The surface this antibody covers combines two helices, a strand and nearby loops, with hydrophobic patches lying among charged side chains. It belongs to a Nudix hydrolase domain-containing protein from Mesorhizobium, and the sequence used may be just one domain of it.

Target: MLEAALVTDRSPSETLTHAGGVVYRSRDGSVEFLLVTARRQPGEWVLPKGHIEEGEQPDQAAVREVEEEAGVRTRVVRPLGDLELVVYGQPQRIAFFLMLAAGDGEDREGRRFGWFGLEEALSRITFAESRELIARAAGLLEKAR

Starting antibody Fv: VH: QVQLVQSGAEVKKPGESVKVSCKASGYTFTYHDLHWVRQAPGQGLEWMGWIVPLIGLTQYNEKFKGRVTITADKSTSTAYMELSSLRSEDTAVYYCARLSNLYGYWGQGTTVTVSS VL: DIQMTQSPSSLSASVGDRVTITCKASQNILNYLAWYQQKPGKAPKLLISSASKLQSGVPSRFSGSGSGTDFTLTISSLQPEDFATYFCQQNYSPPWTFGQGTKVEIK

Predicted complex (target, then binder):
Amino acid sequence: MLEAALVTDRSPSETLTHAGGVVYRSRDGSVEFLLVTARRQPGEWVLPKGHIEEGEQPDQAAVREVEEEAGVRTRVVRPLGDLELVVYGQPQRIAFFLMLAAGDGEDREGRRFGWFGLEEALSRITFAESRELIARAAGLLEKAR
Amino acid sequence: QVQLVQSGAEVKKPGESVKVSCKASGYTFTYHDLHWVRQAPGQGLEWMGWIVPLIGLTQYNEKFKGRVTITADKSTSTAYMELSSLRSEDTAVYYCARLSNLYGYWGQGTTVTVSS
Amino acid sequence: DIQMTQSPSSLSASVGDRVTITCKASQNILNYLAWYQQKPGKAPKLLISSASKLQSGVPSRFSGSGSGTDFTLTISSLQPEDFATYFCQQNYSPPWTFGQGTKVEIK
């Protein structure tokens, strides 16, 4: 179960453990966002994210995890902020990035993925912190136009 | 620096409606959900619903379904809660709040008194 | 709907006492639990988020613990300004629900 915390500064003993992204693409003049099903709660839609591996930078981990989970190649556009999740009693500090999709997706790791317009993405996401990241991404993308 | 400033107290009769405003400042209004919670005298807190101001997406507590309407005006960073068909049991302090599993910012509250 | 049940409904304690308030959820809510303090005539004030995360500016005598269905707020050494009502609140699933409150009175 994913629960995200938007964090502006780090506690002295915490480091990033995970990285993920708000991945977007343009379709027919509108923006769509990538969601994946939660592994342990398959009826829930979440942002793609995963462990940062040894020797890996957070942005590299986000790109790798999106490709692993949904088969989508991406590039990082900018950081969106760090979130603190507690997943089955284990804290995760997650760096999130705004990411542009560059390829087609495919189901991976027994997870399903979907591309959703802004309203549907916001409606499907359960947790406020993830919804705030999507809203922030949408606002930044609107300003960039 | 997050502030939620609500409209003033209201006295209403049964059957009327009330519309409470909540002006937000100190953050980007469209990036965060806004909730409405009420508290009757001597009672606990009761969640009424929330809105995603960016697109006007709402969800309501089913207890209030059909009587509560939550809206937002992005241009003024102001949310509104309207409660219709008022009864004496609706006498309460009504709060707007920016809530999550990480934070809780509350308006000062708006007292609504429903009496005949 | 997820019911939140607090215990006790009220208590009296002396300055310096250790105070413990419990909150039970009717189903697993992971760590999606907040503790609020409310004084008469004021809006609730968030003390603890995510079951155990102390909010900025909240004295360290407050702590929260638990996950799943059973949660505890502890005040390690009660102070005169801690006279208030305390509520737990789940934010796991709508409707967001609050415990009925625990009134803490200073002897």

Every structure and every effect on binding described here comes from computation, not experiment. Binder residues are marked HC (heavy chain) or LC (light chain), and unmarked residues belong to the target. Numbering runs sequentially along each chain and follows no antibody scheme. Each trial is compared with the current lead, the best design up to that point.

Trial 1 is LC N31E, in CDR-L1, where the asparagine only grazes E3 and V86. The variant ranks far higher and becomes the current lead. The glutamate lies against V87 and hydrogen-bonds to the backbone of Y88, while LC S50 gains contact with V86. Its extra length probably lets the light chain engage the end of the target's strand.

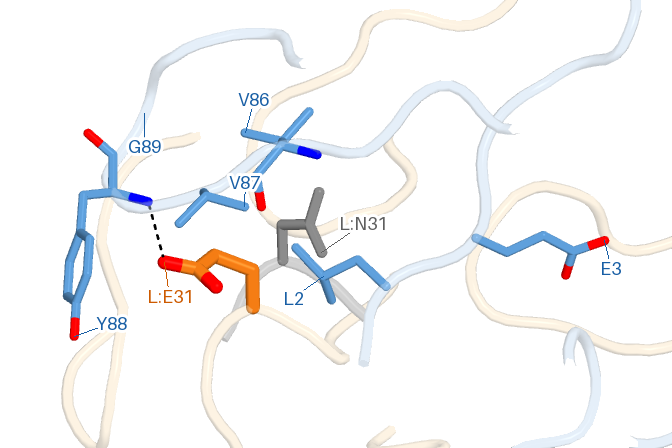
LC N31E near V86, V87 and Y88, with the old side chain gray, the new one orange and target residues blue. Throughout, dashed lines are the polar contacts of just the one model drawn; only those that persist from model to model count as bonds in the text.

Trial 2 makes the swap HC L102P in CDR-H3, at a leucine in light contact with E84. This design ranks far lower. It yields no reliable pose, so there are no new contacts to read. Proline restricts the backbone and has no amide hydrogen to donate, either of which might disturb the loop.

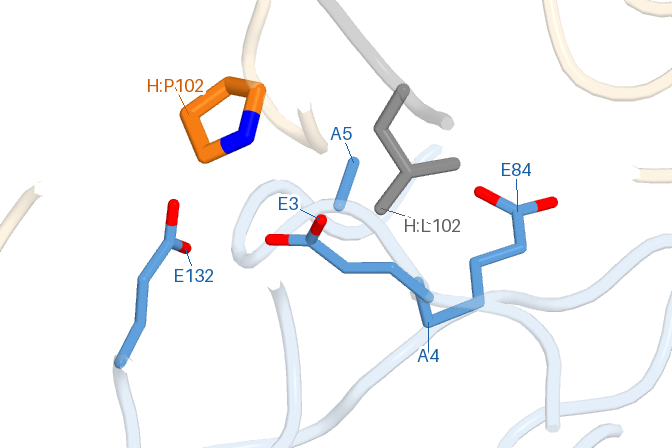
HC L102P superimposed on the lead's pose, near A5, E84 and E132.

Trial 3 tries LC E31S, replacing the glutamate that touches V87 and bonds to the Y88 backbone. The result ranks far lower, and the model cannot place the antibody with confidence. Serine is probably too short to reach the strand, as the original asparagine seems to have been.

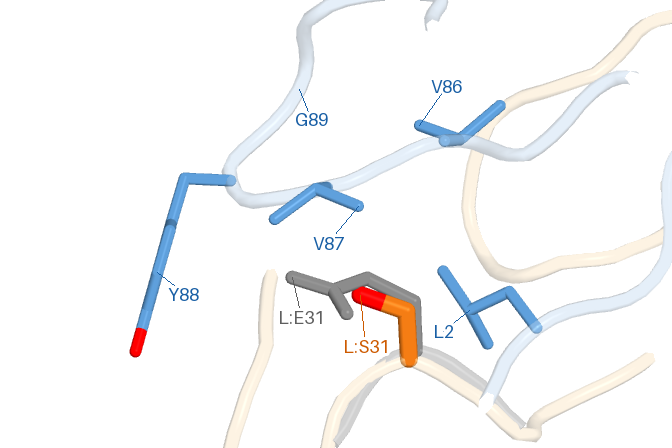
LC E31S superimposed on the lead's pose, near V86, V87 and Y88.

In trial 4, LC Y92R replaces a CDR-L3 tyrosine that hydrogen-bonds to Q41 and rests against both Q41 and F127. It ranks higher and is carried forward. The arginine forms a salt bridge with E44, and HC N101 picks up contact with F127, although LC E31 loses its packing on V87. Pairing a long, positive side chain with the acidic loop residue plausibly outweighs what is lost.

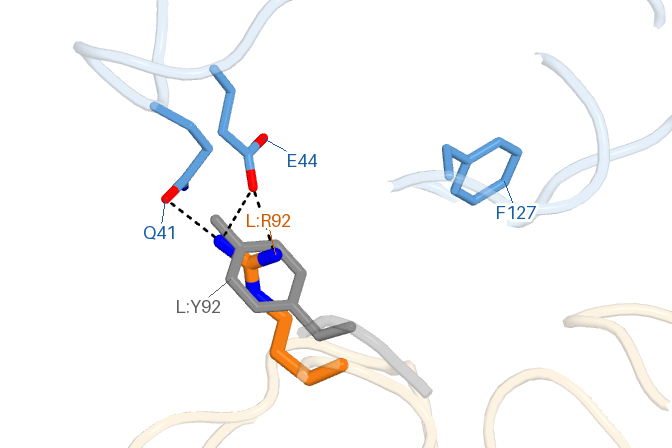
LC Y92R with Q41, E44 and F127.

Trial 5, HC D33E, lengthens a CDR-H1 aspartate that forms a salt bridge with R131. The ranking hardly moves, and the lead stays. Glutamate keeps the bridge and adds contact with A128, but HC S100 loses its hydrogen bond to E129 and HC N101 leaves F127. The gain and losses may cancel.

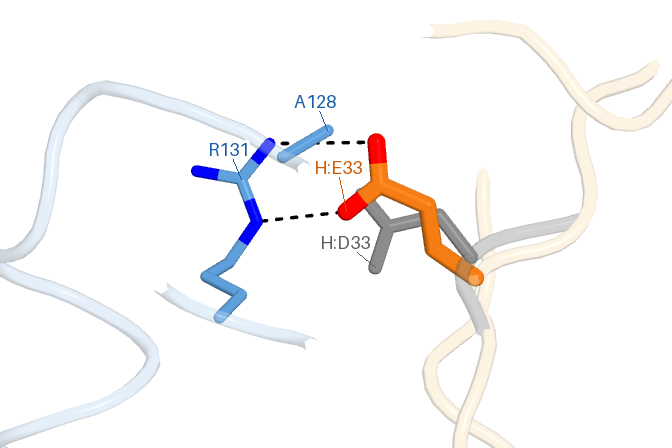
HC D33E with A128 and R131.

Trial 6 tests HC N101V in CDR-H3. The asparagine sits against F127 and makes a backbone hydrogen bond with E129. With valine, the design ranks lower. Both interactions survive and the valine also packs against E129, while HC Y31 loses contact with A135. These changes do not clearly explain the drop, though a branched, nonpolar residue may sit poorly beside a carboxylate.

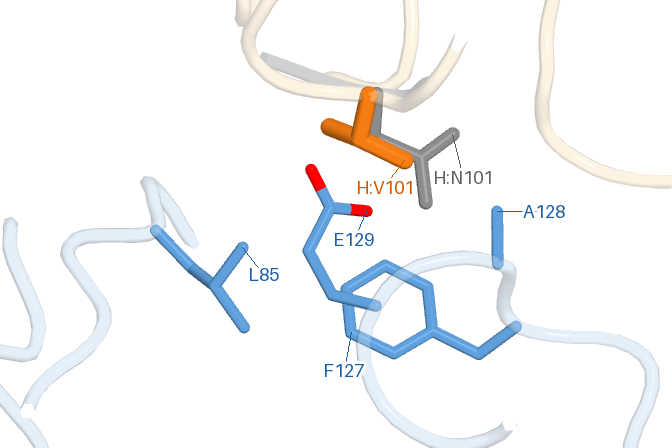
HC N101V with F127, A128 and E129.

Trial 7 turns to CDR-H2 with HC V52L, where valine only just reaches L122 and R131. Leucine ranks higher, giving a new lead. It packs against both residues, and HC Y31 gains G139 as HC I55 gives up L118. The added carbon probably fills space between the helices, where even arginine offers a nonpolar stem to lean on.

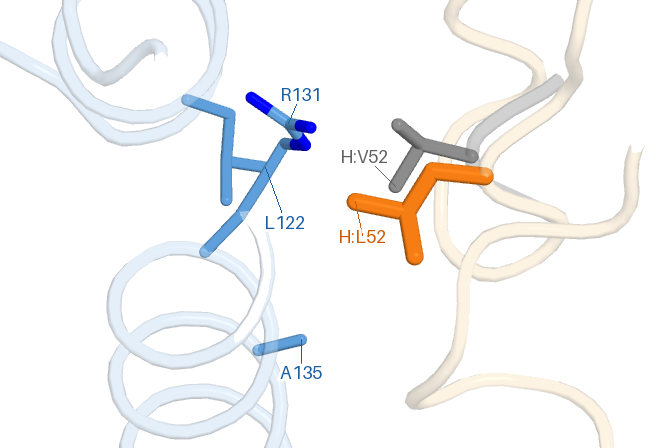
HC V52L with L122, R131 and A135.

Trial 8 is HC Y31K. This CDR-H1 tyrosine lies along a helix, over A135, R136 and G139. The swap ranks far lower. Lysine still touches A135 and R136 but misses G139, and HC L52 slips off R131. A broad ring likely suits the flat patch left by alanine and glycine, whereas lysine covers less and brings a positive charge near R136.

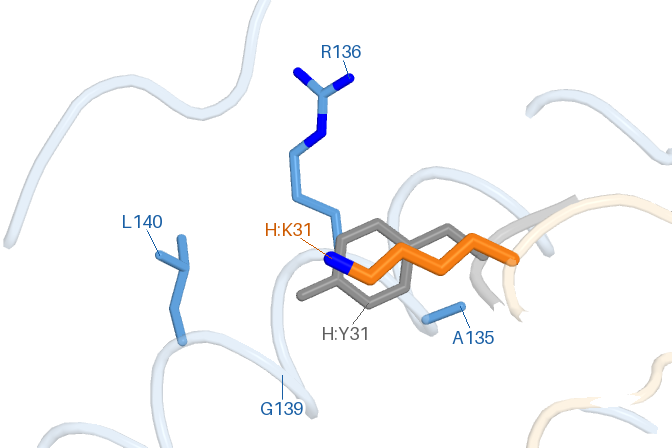
HC Y31K with A135, R136 and G139.

Trial 9 combines HC D33E with HC S100N in CDR-H3. The aspartate pairs with R131, and the serine hydrogen-bonds to E129. Together they rank about level with the lead, and neither is kept. HC E33 holds R131, touches A128 and makes a backbone hydrogen bond with E132, to which HC N100 also bonds. Meanwhile, HC N101 and HC L102 lose their hydrogen bonds to E129. The loop appears to trade one acidic partner for another.

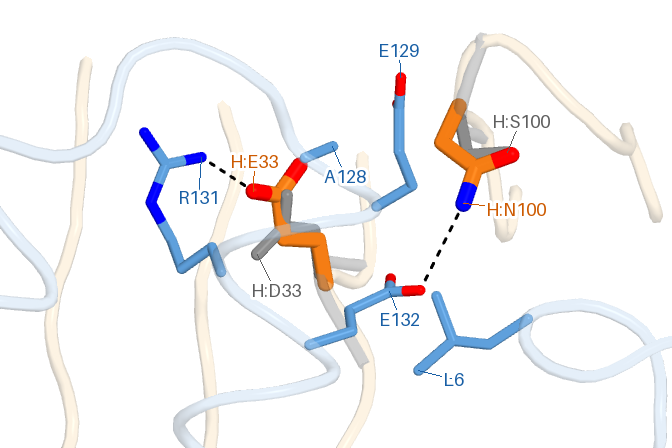
HC D33E and HC S100N with A128, E129, R131 and E132.

Trial 10 makes the swap HC S100W, again at the serine bonded to E129. This variant ranks far lower. Tryptophan presses against A128 and the antibody shifts, costing HC N101 and HC L102 their backbone hydrogen bonds with E129. HC D33 gains a backbone bond with E132, but the two negative charges end up close together. The ring is probably too bulky for a site that accommodates serine or asparagine.

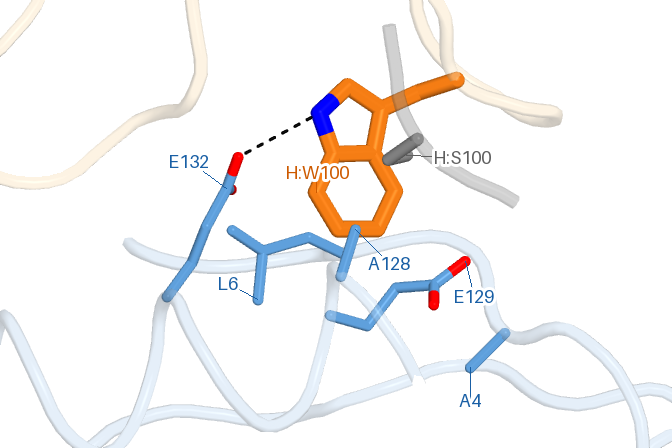
HC S100W with A128, E129 and E132.

Trial 11 pairs HC D33E with LC Y32R. The aspartate is bridged to R131, and the CDR-L1 tyrosine rests on F127. The pair ranks higher, and both swaps enter the lead. HC E33 again keeps R131 and adds A128. LC R32 stays on F127 and forms a salt bridge with E129, while HC S100 and HC N101 lose their hydrogen bonds to that residue. A charged partner may serve E129 better than neutral ones. HC D33E alone made little difference in an earlier lead, but LC Y32R is never tested alone, so the credit stays with the pair.

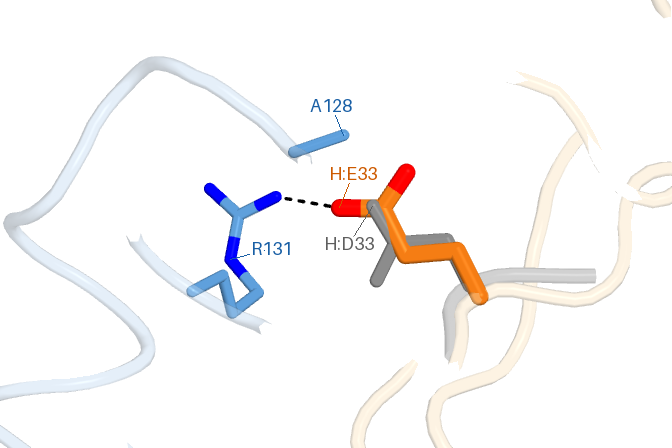
HC D33E with A128 and R131.

Trial 12 is HC L52F, at the leucine now touching L122, R131 and A135. It ranks much the same, so leucine stays. Phenylalanine meets the same residues, and HC L57 moves from L122 to S123. Once a side chain is large enough to reach this patch, further bulk seems to add little.

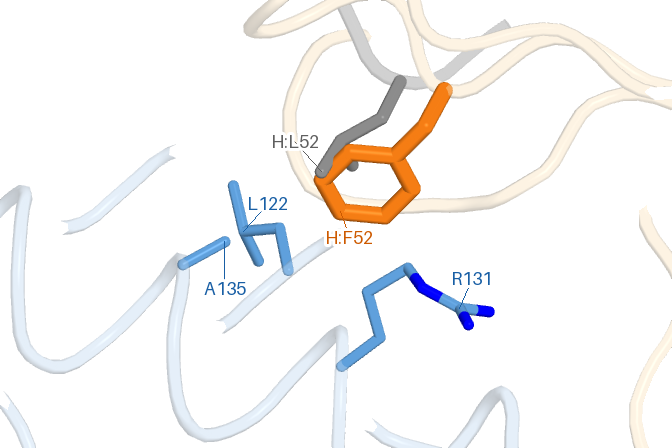
HC L52F with L122, R131 and A135.

In trial 13, HC Y103F removes the hydroxyl from a CDR-H3 tyrosine that hydrogen-bonds to E132 and lies against it. The ranking is essentially unchanged, and the swap is not retained. Phenylalanine only brushes E132, while HC E33 gains a backbone hydrogen bond there. The tyrosine's bond appears dispensable, perhaps because the new one compensates.

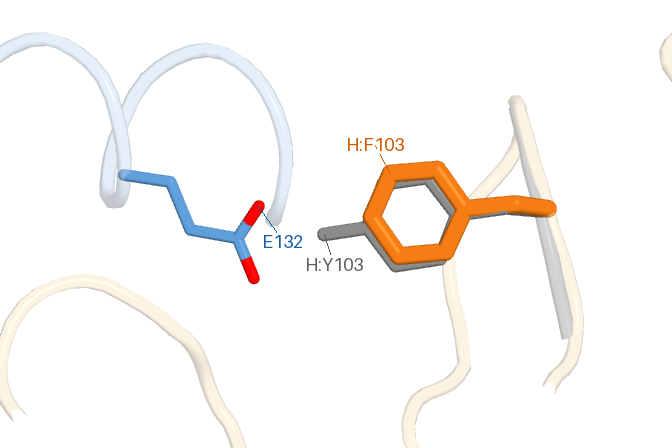
HC Y103F with E132.

Trial 14 tries HC L54Q, at a CDR-H2 leucine resting on A135. It ranks neither clearly higher nor lower, leaving the lead as it is. Glutamine keeps the contact and hydrogen-bonds to the A135 backbone. That bond may merely repay the cost of taking a polar group out of water.

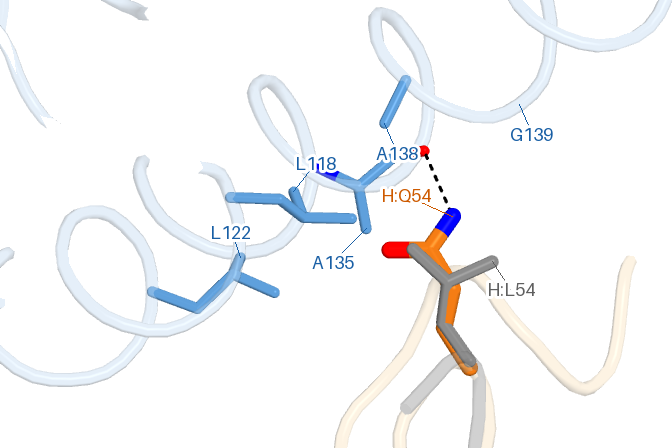
HC L54Q with L118, L122, A135 and A138.

Trial 15 joins LC L30K and LC E31F in CDR-L1. The leucine skims Q41, while the glutamate by now lies along V86, V87 and Y88 and bonds to the backbones of Y88 and G89. The combination ranks about even with the lead and is set aside. LC F31 covers V86 and V87 without those hydrogen bonds. LC K30 and LC S67 meet Y88, and LC K53 reaches V86. New packing may offset the lost bonds, suggesting that LC position 31 needs reach more than charge, though the two swaps cannot be separated.

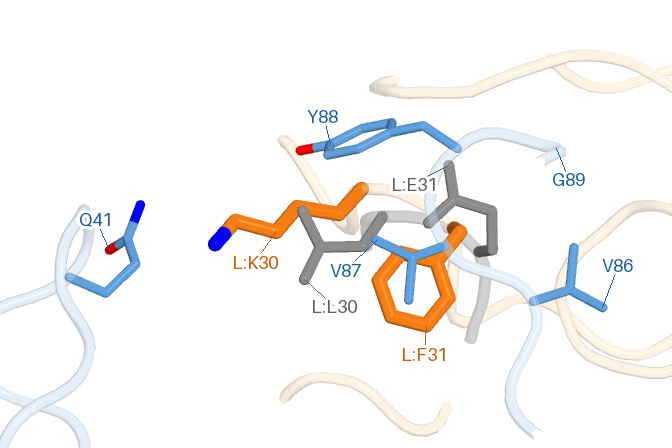
LC L30K and LC E31F with Q41, V86, V87, Y88 and G89.

The best design overall is the lead from trial 11, carrying HC D33E, HC V52L, LC N31E, LC Y32R and LC Y92R. It ranks far higher than the start, and its predicted interface is confident.

Final design: VH: QVQLVQSGAEVKKPGESVKVSCKASGYTFTYHELHWVRQAPGQGLEWMGWILPLIGLTQYNEKFKGRVTITADKSTSTAYMELSSLRSEDTAVYYCARLSNLYGYWGQGTTVTVSS VL: DIQMTQSPSSLSASVGDRVTITCKASQNILERLAWYQQKPGKAPKLLISSASKLQSGVPSRFSGSGSGTDFTLTISSLQPEDFATYFCQQNRSPPWTFGQGTKVEIK

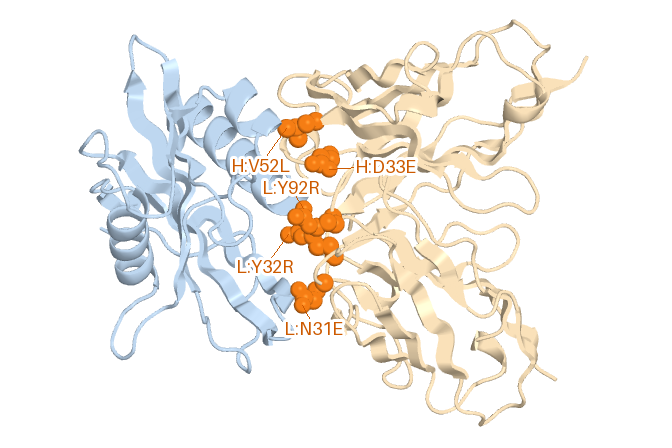
The final complex, with the target pale blue, the binder pale orange and side chains that differ from the start shown as orange spheres.

Against this target, the predictions favor side chains long enough to reach their partners and matched to the local charge. Along V86 to G89, that means a residue such as glutamate at LC 31, able to pack on the strand and bond to the backbone beyond it. The acidic E44 and E129 are met by arginines at LC 92 and LC 32, both also touching F127, and E84 pairs with LC K53. R131 takes either acidic residue at HC 33.

On the helices, the predictions favor leucine or phenylalanine at HC 52, against L122, R131 and A135, and tyrosine at HC 31, across A135, R136 and G139. CDR-H3 fares best with a small polar residue at HC 100, asparagine at HC 101 and leucine at HC 102, while HC 54 and HC 103 allow some variation. The modelled results argue against short side chains at LC 31, lysine at HC 31, a bulky ring at HC 100, valine at HC 101 and proline at HC 102.